A binder at this site faces a mixed chemical problem. The target, the bacterial long-chain acyl-CoA thioesterase tesC, presents a strand edge with backbone groups to pair, a neighbouring helix, and greasy side chains interspersed with charged ones. Covering the greasy parts displaces water, but any polar group buried along the way needs a new partner.

Target sequence: MKKQVYTYPITIKEVYLDLYGHVNNATYLTLFEEARWDLSNQNGYGVEKIKETGQGPVILEVTMRFLKELRLRDKINIETSVVSYEKKIGKLLQKMVRESEICCTAEFTIGLFDLKERKLIPPTPEWLKVIGYSVET

Starting binder, a 70-residue minibinder: MRKYRVRVLIEVDYDPETGTEEMRIRNLPLDEDDPDSVGPFSFSYLEEYLELAASSGPRVAEFTFEIEES

Folding the sequences together gives this model.
């Protein structure tokens, strides 16, 4: 099994802050989502590929832990990696890292969704390759 | 155009020993006998519910959206 850690650099900007100067929980999720889209686009599974295949990711569960507050102008890397993928269910880990400090973690349970069948389906080899997960035959 | 109904459970817990906040979001099957009966969603739909879950306890968010299908 091969694993890859995808890195998405981002700087905390004013538009990410609430009135009190804090990054709220919804914004954390949006930034994690942005990093996942960047990964998908770089690996050829963006919106156009989803339209062509009728198949795209769906989130089944996420557990987030807020460990350190993000501050204006913090330079962070959002790290994304696949932990495992069993049958229809994948586990994906994202972290927001400021230098060497882990500020936030998000553990996702994901699957591949077929828009026509309106259901979860097993991962395709193409999908597994996009998210950096290799499975031996 | 296809309409998707989505239900999402949001829970927020604070761990006083570590001083950290943990948030759990779970996509709920529309048919509990069919675990595949989930729907896709964007976290942007959840903002108000996330705040309520943090202040007032667990929340189930429900919404409908349309996806153009090929």
């Amino acid at each position: 099994m091969k694993k890859q850690v995808y890195t998405y650099p981002i700087t905390i900007k004013e538009v990410y802050l609430d009135l009190y100067g804090h990054v709220n929980n919804a914004t954390y999720l949006t930034l994690f989502e942005e990093a996942r889209w960047d990964l998908s686009n770089q690996n050829g599974y963006g919106v156009e590929k989803i339209k062509e295949t009728g198949q795209g990711p769906v989130i089944l569960e996420v557990t987030m832990r807020f460990l350190k507050e993000l501050r204006l102008r913090d330079k962070i890397n959002i790290e994304t990696s696949v932990v495992s993928y069993e049958k229809k269910i994948g586990k994906l880990l994202q972290k927001m890292v400021r230098e060497s400090e882990i500020c936030c973690t998000a553990e996702f349970t994901i699957g591949l969704f077929d828009l026509k069948e309106r259901k979860l389906i097993p991962p395709t080899p193409e999908w597994l390759k996009v998210i950096g997960y290799s499975v031996e035959t | 155009m296809r309409k998707y109904r989505v239900r999402v459970l949001i829970e927020v817990d604070y761990d006083p020993e570590t001083g950290t906040e943990e948030m759990r979001i779970r996509n709920l099957p529309l048919d509990e006998d069919d675990p595949d009966s989930v729907g896709p969603f964007s976290f942007s739909y959840l903002e108000e519910y996330l705040e309520l879950a943090a202040s007032s306890g667990p929340r189930v968010a429900e919404f409908t959206f349309e996806i153009e299908e090929s």

The binder begins with its second strand paired against target L60 to F66, its first helix beside target A26 and L29, and the loop between them reaching toward target K88, F113 and L120. Each mutant is made from the running best and compared with it. All structures, and all verdicts on whether binding rises, falls or holds, come from computation rather than measurement.

## Mutant 1

Q: What follows from F to M at position 43 and A to V at position 54, both in the binder's helix?

A: The mutant ranks worse. Binder F43 rests against target L29, I59, V62 and F108, whereas methionine reaches only L29 and I59. The new valine merely grazes target N25, and binder M23 loses touch with target M64. Poorer filling of the greasy patch is a plausible cause, though the two changes are not separated here.

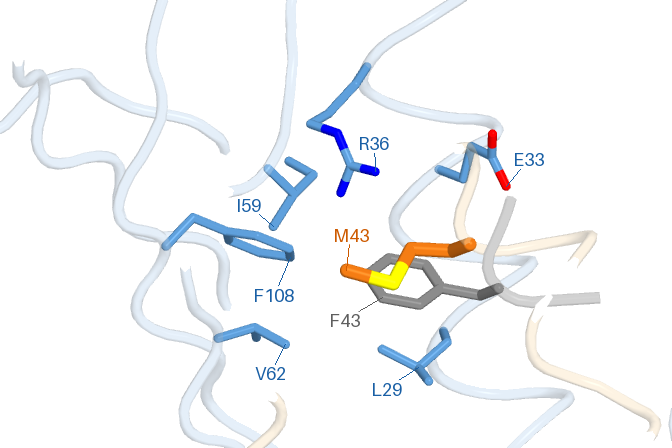
F to M at position 43, with the old side chain gray, the new one orange and target residues, including L29, I59, V62 and F108, blue. Dashes in these pictures mark polar contacts in a single prediction; a bond that most other predictions lack is treated as absent in the text.

## Mutant 2

Q: How does the binder fare with V to A at loop position 38 and F to Y at position 43?

A: The modelled interaction gets weaker. Alanine only brushes target L60, which valine packs against, and F113. Tyrosine keeps target L29, I59 and V62 but loses F108, and binder K3 gives up a backbone hydrogen bond to target R118. Either the smaller loop residue or a hydroxyl in greasy surroundings could be responsible.

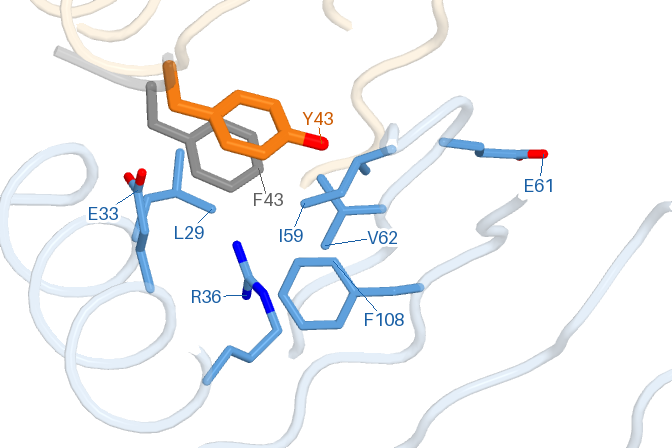
F to Y at position 43, among target L29, I59, V62 and F108.

## Mutant 3

Q: What about G to Q at loop position 39, together with A to V at position 54?

A: This pair ranks better and becomes the running best. Glycine hardly meets target V58, while glutamine hydrogen-bonds to target R118; valine again just grazes target N25. Binder P40, S42 and L50 gain contacts with target V58, E33 and N25, respectively. Binder R2 no longer sits near the like charge of R118, although binder K3 and Y4 also lose contacts. The loop and helix may be better seated, but neither change can claim sole credit.

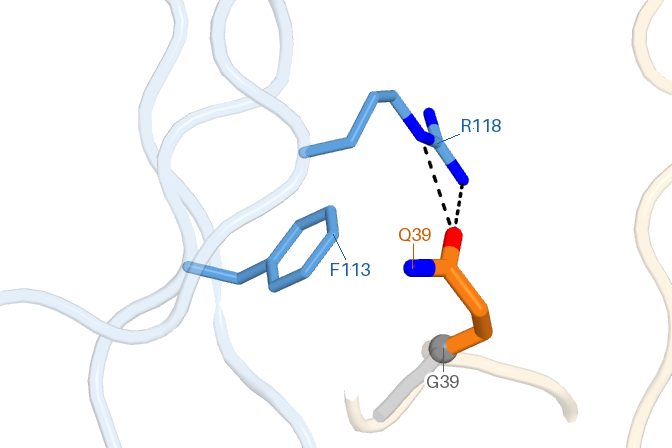
G to Q at position 39, beside target F113 and R118.

## Mutant 4

Q: What does S to A at helix position 44 do?

A: The ranking stays about level, and the change is not kept. Serine lies against target T30, while alanine only skims T30 and E33. The serine hydroxyl seems to contribute little.

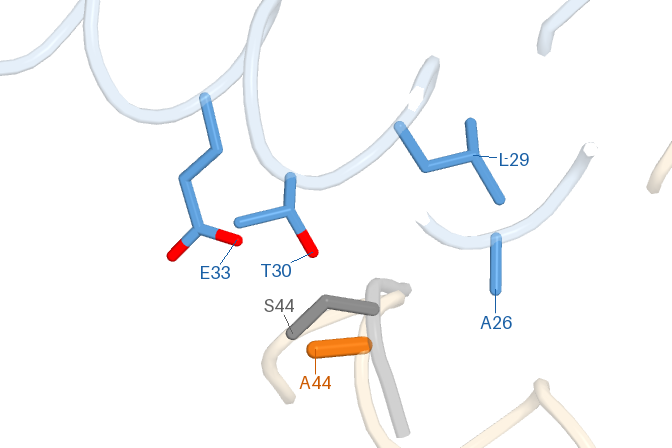
S to A at position 44, facing target T30 and E33.

## Mutant 5

Q: How do two loop changes, D to E at position 36 and S to P at position 42, turn out?

A: They weaken the modelled interaction. Glutamate preserves the salt bridge to target K88 and the packing on L120, but loses aspartate's contact with K119 and its backbone hydrogen bond with L120. Proline has no hydroxyl to replace serine's bond to target E33. Binder D34 also loses its salt bridge to target K119, although binder Q39 gains a bond to the target's R118 backbone. Either change could be unsettling the loop.

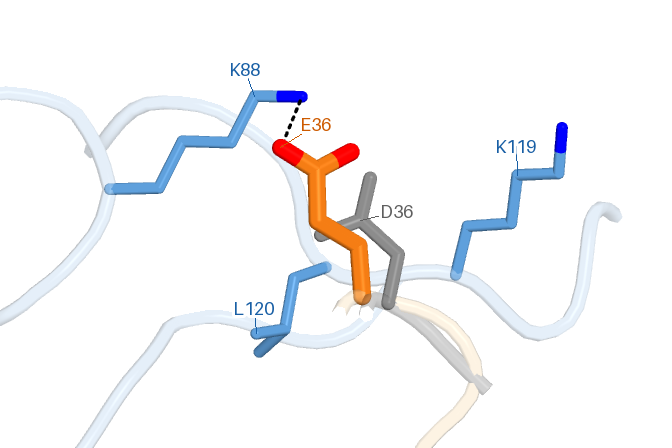
D to E at position 36, near target K88, K119 and L120.

## Mutant 6

Q: What comes of V to F at position 38?

A: The mutant ranks about the same, so valine stays. The ring keeps target L60 and trades V58 for F113 and L120. Meanwhile, binder D34 and D36 lose their salt bridges, and binder N27 loses its hydrogen bond to the target's I59 backbone. New greasy contact may roughly offset these polar losses.

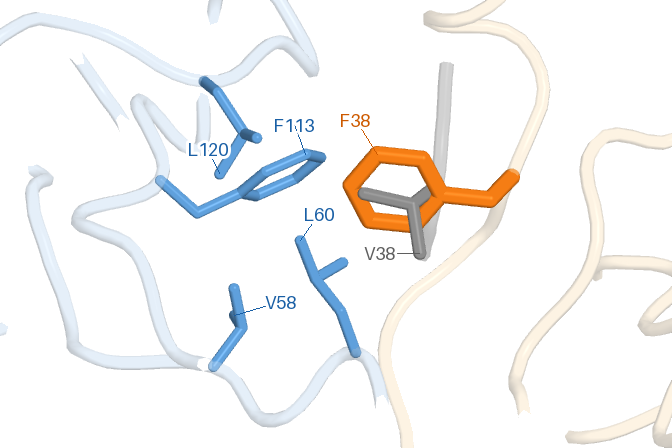
V to F at position 38, among target V58, L60, F113 and L120.

## Mutant 7

Q: What is the effect of F to I at position 43?

A: It ranks worse. In the running best, phenylalanine spans target L29, I59 and V62. Isoleucine keeps L29 but otherwise meets the charged E33, and binder L50 loses target N25. Being hydrophobic is apparently not enough: the short, branched side chain seems unable to reach across to the target strand.

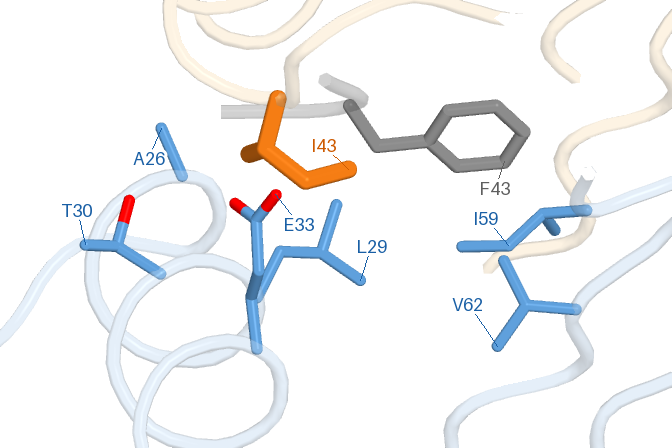
F to I at position 43, with target L29, E33, I59 and V62.

## Mutant 8

Q: And S to I at position 44?

A: The modelled interaction gets weaker. Serine's contact with target T30 disappears, and isoleucine finds no steady partner, though binder Q39 gains a bond to the target's R118 backbone. Since alanine is tolerated, branched bulk may fit poorly beside the target helix.

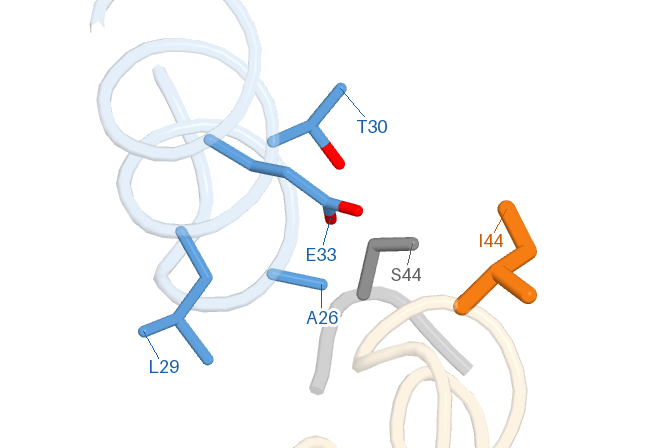
S to I at position 44, opposite target A26, L29, T30 and E33.

## Mutant 9

Q: Where does Q to Y at position 39 lead?

A: The modelled interaction gets stronger, making this the running best. Glutamine's hydrogen bond to target R118 goes, and tyrosine only brushes V58 and R118, so its own contacts do not explain the gain. Elsewhere, binder Y4 now hydrogen-bonds to R118 and binder V38 packs against target F113. The ring may help indirectly by positioning its neighbours.

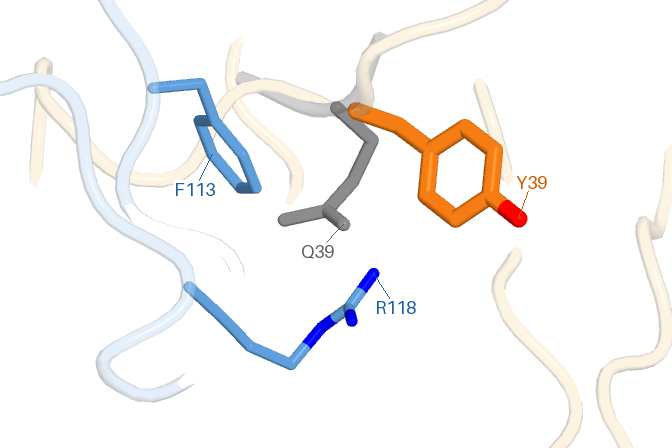
Q to Y at position 39, next to target F113 and R118.

## Mutant 10

Q: How does L to V at helix position 50 compare?

A: There is no clear difference in rank, and leucine remains. Both side chains touch target N25 and A26. Nearby, binder E21 gains a hydrogen bond to N25, and binder M23 shifts its packing from target M64 to F66. This spot appears not to need leucine's extra length.

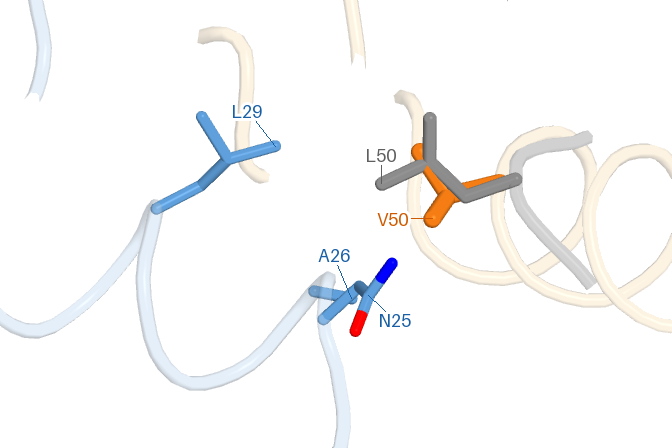
L to V at position 50, beside target N25, A26 and L29.

## Mutant 11

Q: What happens with D to E at position 36 and Y to Q at position 39?

A: The pair ranks worse. Glutamate again holds target K88 but loses the backbone bond with L120. Glutamine recovers its bond to target R118, while binder Y4 loses its own and binder D34 parts from target K119. Returning to glutamine undoes the gain of mutant 9 and could account for the drop, so glutamate's share is uncertain.

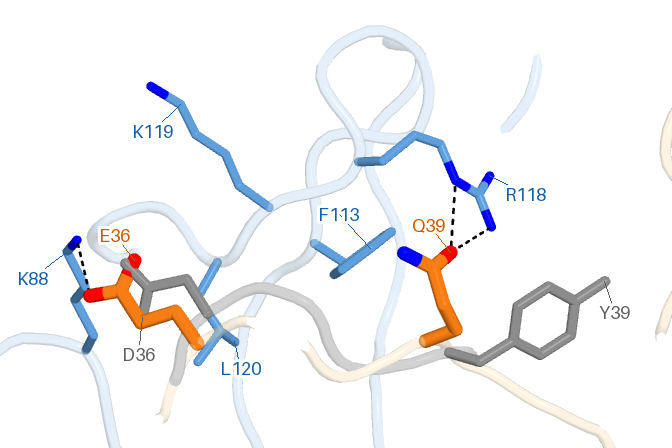
D to E at position 36 and Y to Q at position 39, with target K88, R118, K119 and L120.

## Mutant 12

Q: What does E to N at helix position 51 bring?

A: The modelled interaction is essentially unchanged, and the change is dropped. Neither side chain touches the target steadily, which probably explains why removing the charge matters so little.

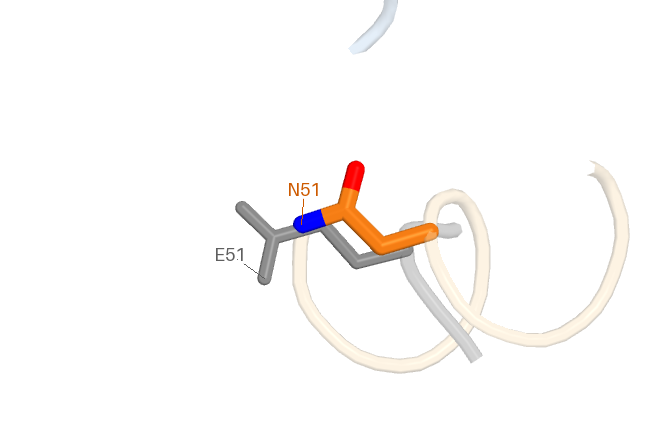
E to N at position 51, with no target residue close enough to be drawn.

## Mutant 13

Q: How does F to M at position 43 do on its own?

A: It ranks worse. Methionine retains target L29 and I59 but lets go of V62, while binder V38 gains target L120. With this change now isolated, the likely explanation is that a flexible chain fills the patch less well than a flat, rigid ring.

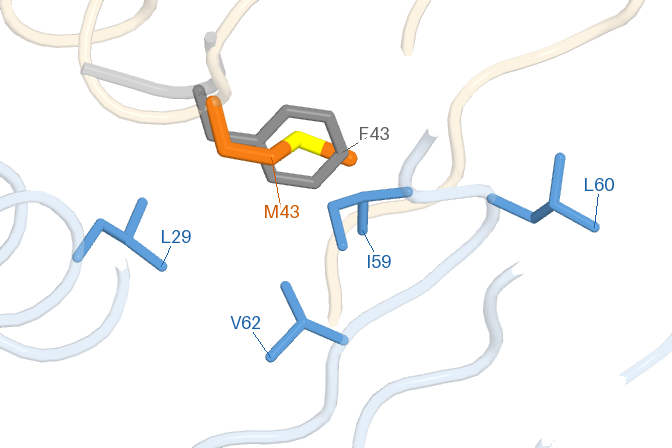
F to M at position 43, against target L29, I59, L60 and V62.

## Mutant 14

Q: What results from N to W at strand position 27 and D to L at position 36?

A: The mutant ranks far worse. Tryptophan keeps the backbone pairing with target L60 and spreads over I59 to V62, but loses asparagine's hydrogen bond to the I59 backbone. Leucine abandons target K88 and L120 for L60, F113 and a backbone bond to R118. Binder D34 loses its salt bridge, binder R2 again approaches the like charge of R118, and binder F41 meets target W37 and I50. The binder appears to shift as polar anchors give way to greasy contact, though the blame cannot be divided between the changes.

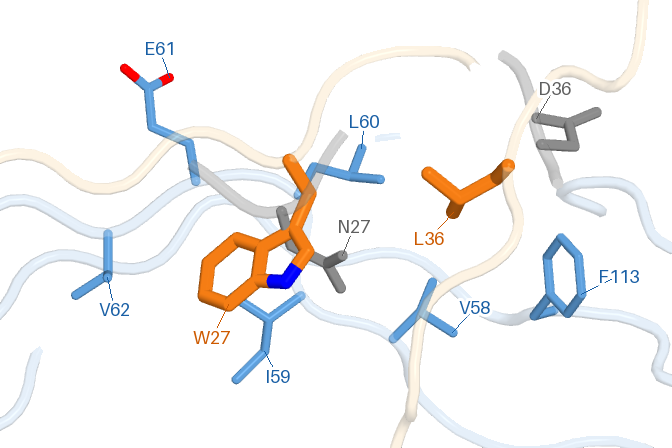
D to L at position 36 and N to W at position 27, with the old binder laid onto the new pose near target V58 to V62 and F113.

## Mutant 15

Q: What does S to A at position 44 do now that the binder carries Y39?

A: It ranks about level, and serine is retained. Alanine touches target L29 as well as serine's partner T30, without evident benefit. Either small residue seems to fit.

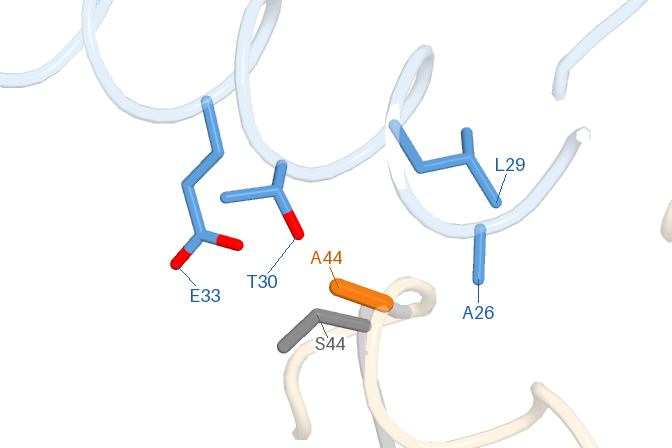
S to A at position 44, close to target L29 and T30.

## Mutant 16

Q: What if S to A at position 44 is combined with T to D at position 64, in the binder's third strand?

A: The modelled interaction holds roughly steady, and neither change is kept. Alanine again meets target L29 and T30. Neither threonine nor aspartate at binder position 64 makes lasting contact, so the added charge probably goes unfelt.

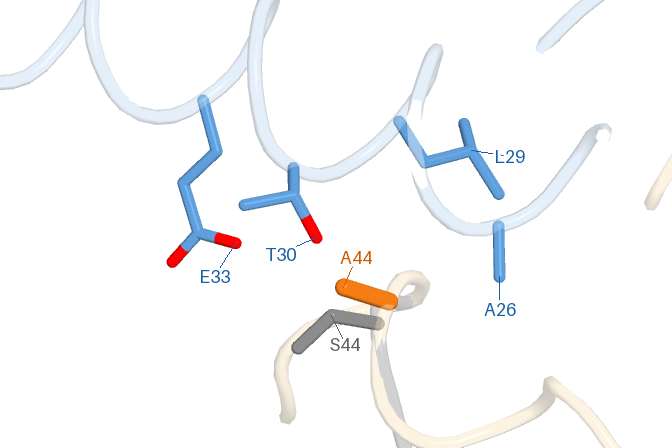
S to A at position 44, alongside target A26, L29, T30 and E33.

## What this target wants

The overall best is mutant 9, which differs from the start by G to Y at position 39 and A to V at position 54. It ranks far better than the starting design, and its interface is predicted with confidence.

Final sequence: MRKYRVRVLIEVDYDPETGTEEMRIRNLPLDEDDPDSVYPFSFSYLEEYLELAVSSGPRVAEFTFEIEES

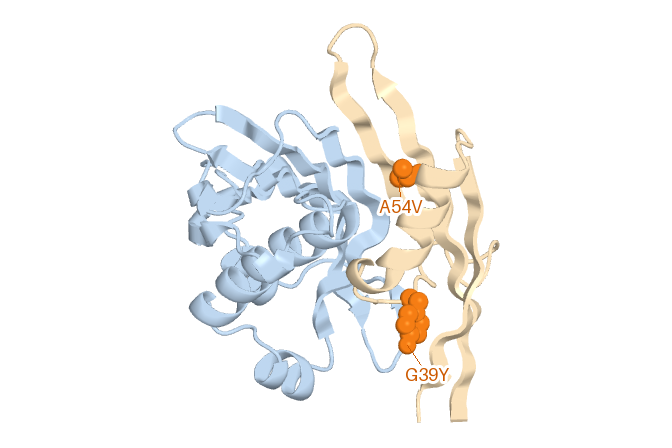
The whole final complex, with the target pale blue, the binder pale orange and the side chains that differ from the start as orange spheres.

The predicted interface rests on binder E21, M23, I25 and N27 pairing backbones with target F66, M64, V62 and L60. Salt bridges from binder E22 and R24 to target R65 and E61 accompany this pairing. Of these positions, only 27 is varied.

The predictions favor phenylalanine at binder position 43, covering target L29, I59 and V62; methionine and isoleucine each rank worse, as does the mutant containing tyrosine. They favor tyrosine over glutamine at 39 and a small residue at 44, and they accept valine or phenylalanine at 38 and leucine or valine at 50. Positions 51 and 64 seem indifferent to the changes tried, and V54 is never tested alone.

They also favor keeping the short polar side chains N27, D36 and S42, which meet the target's I59 backbone, K88 and E33, although these are only ever replaced in paired changes. What they discourage is branched bulk at 44, losing the ring at 43, and exchanging the polar anchors at 27 and 36 together for large greasy side chains.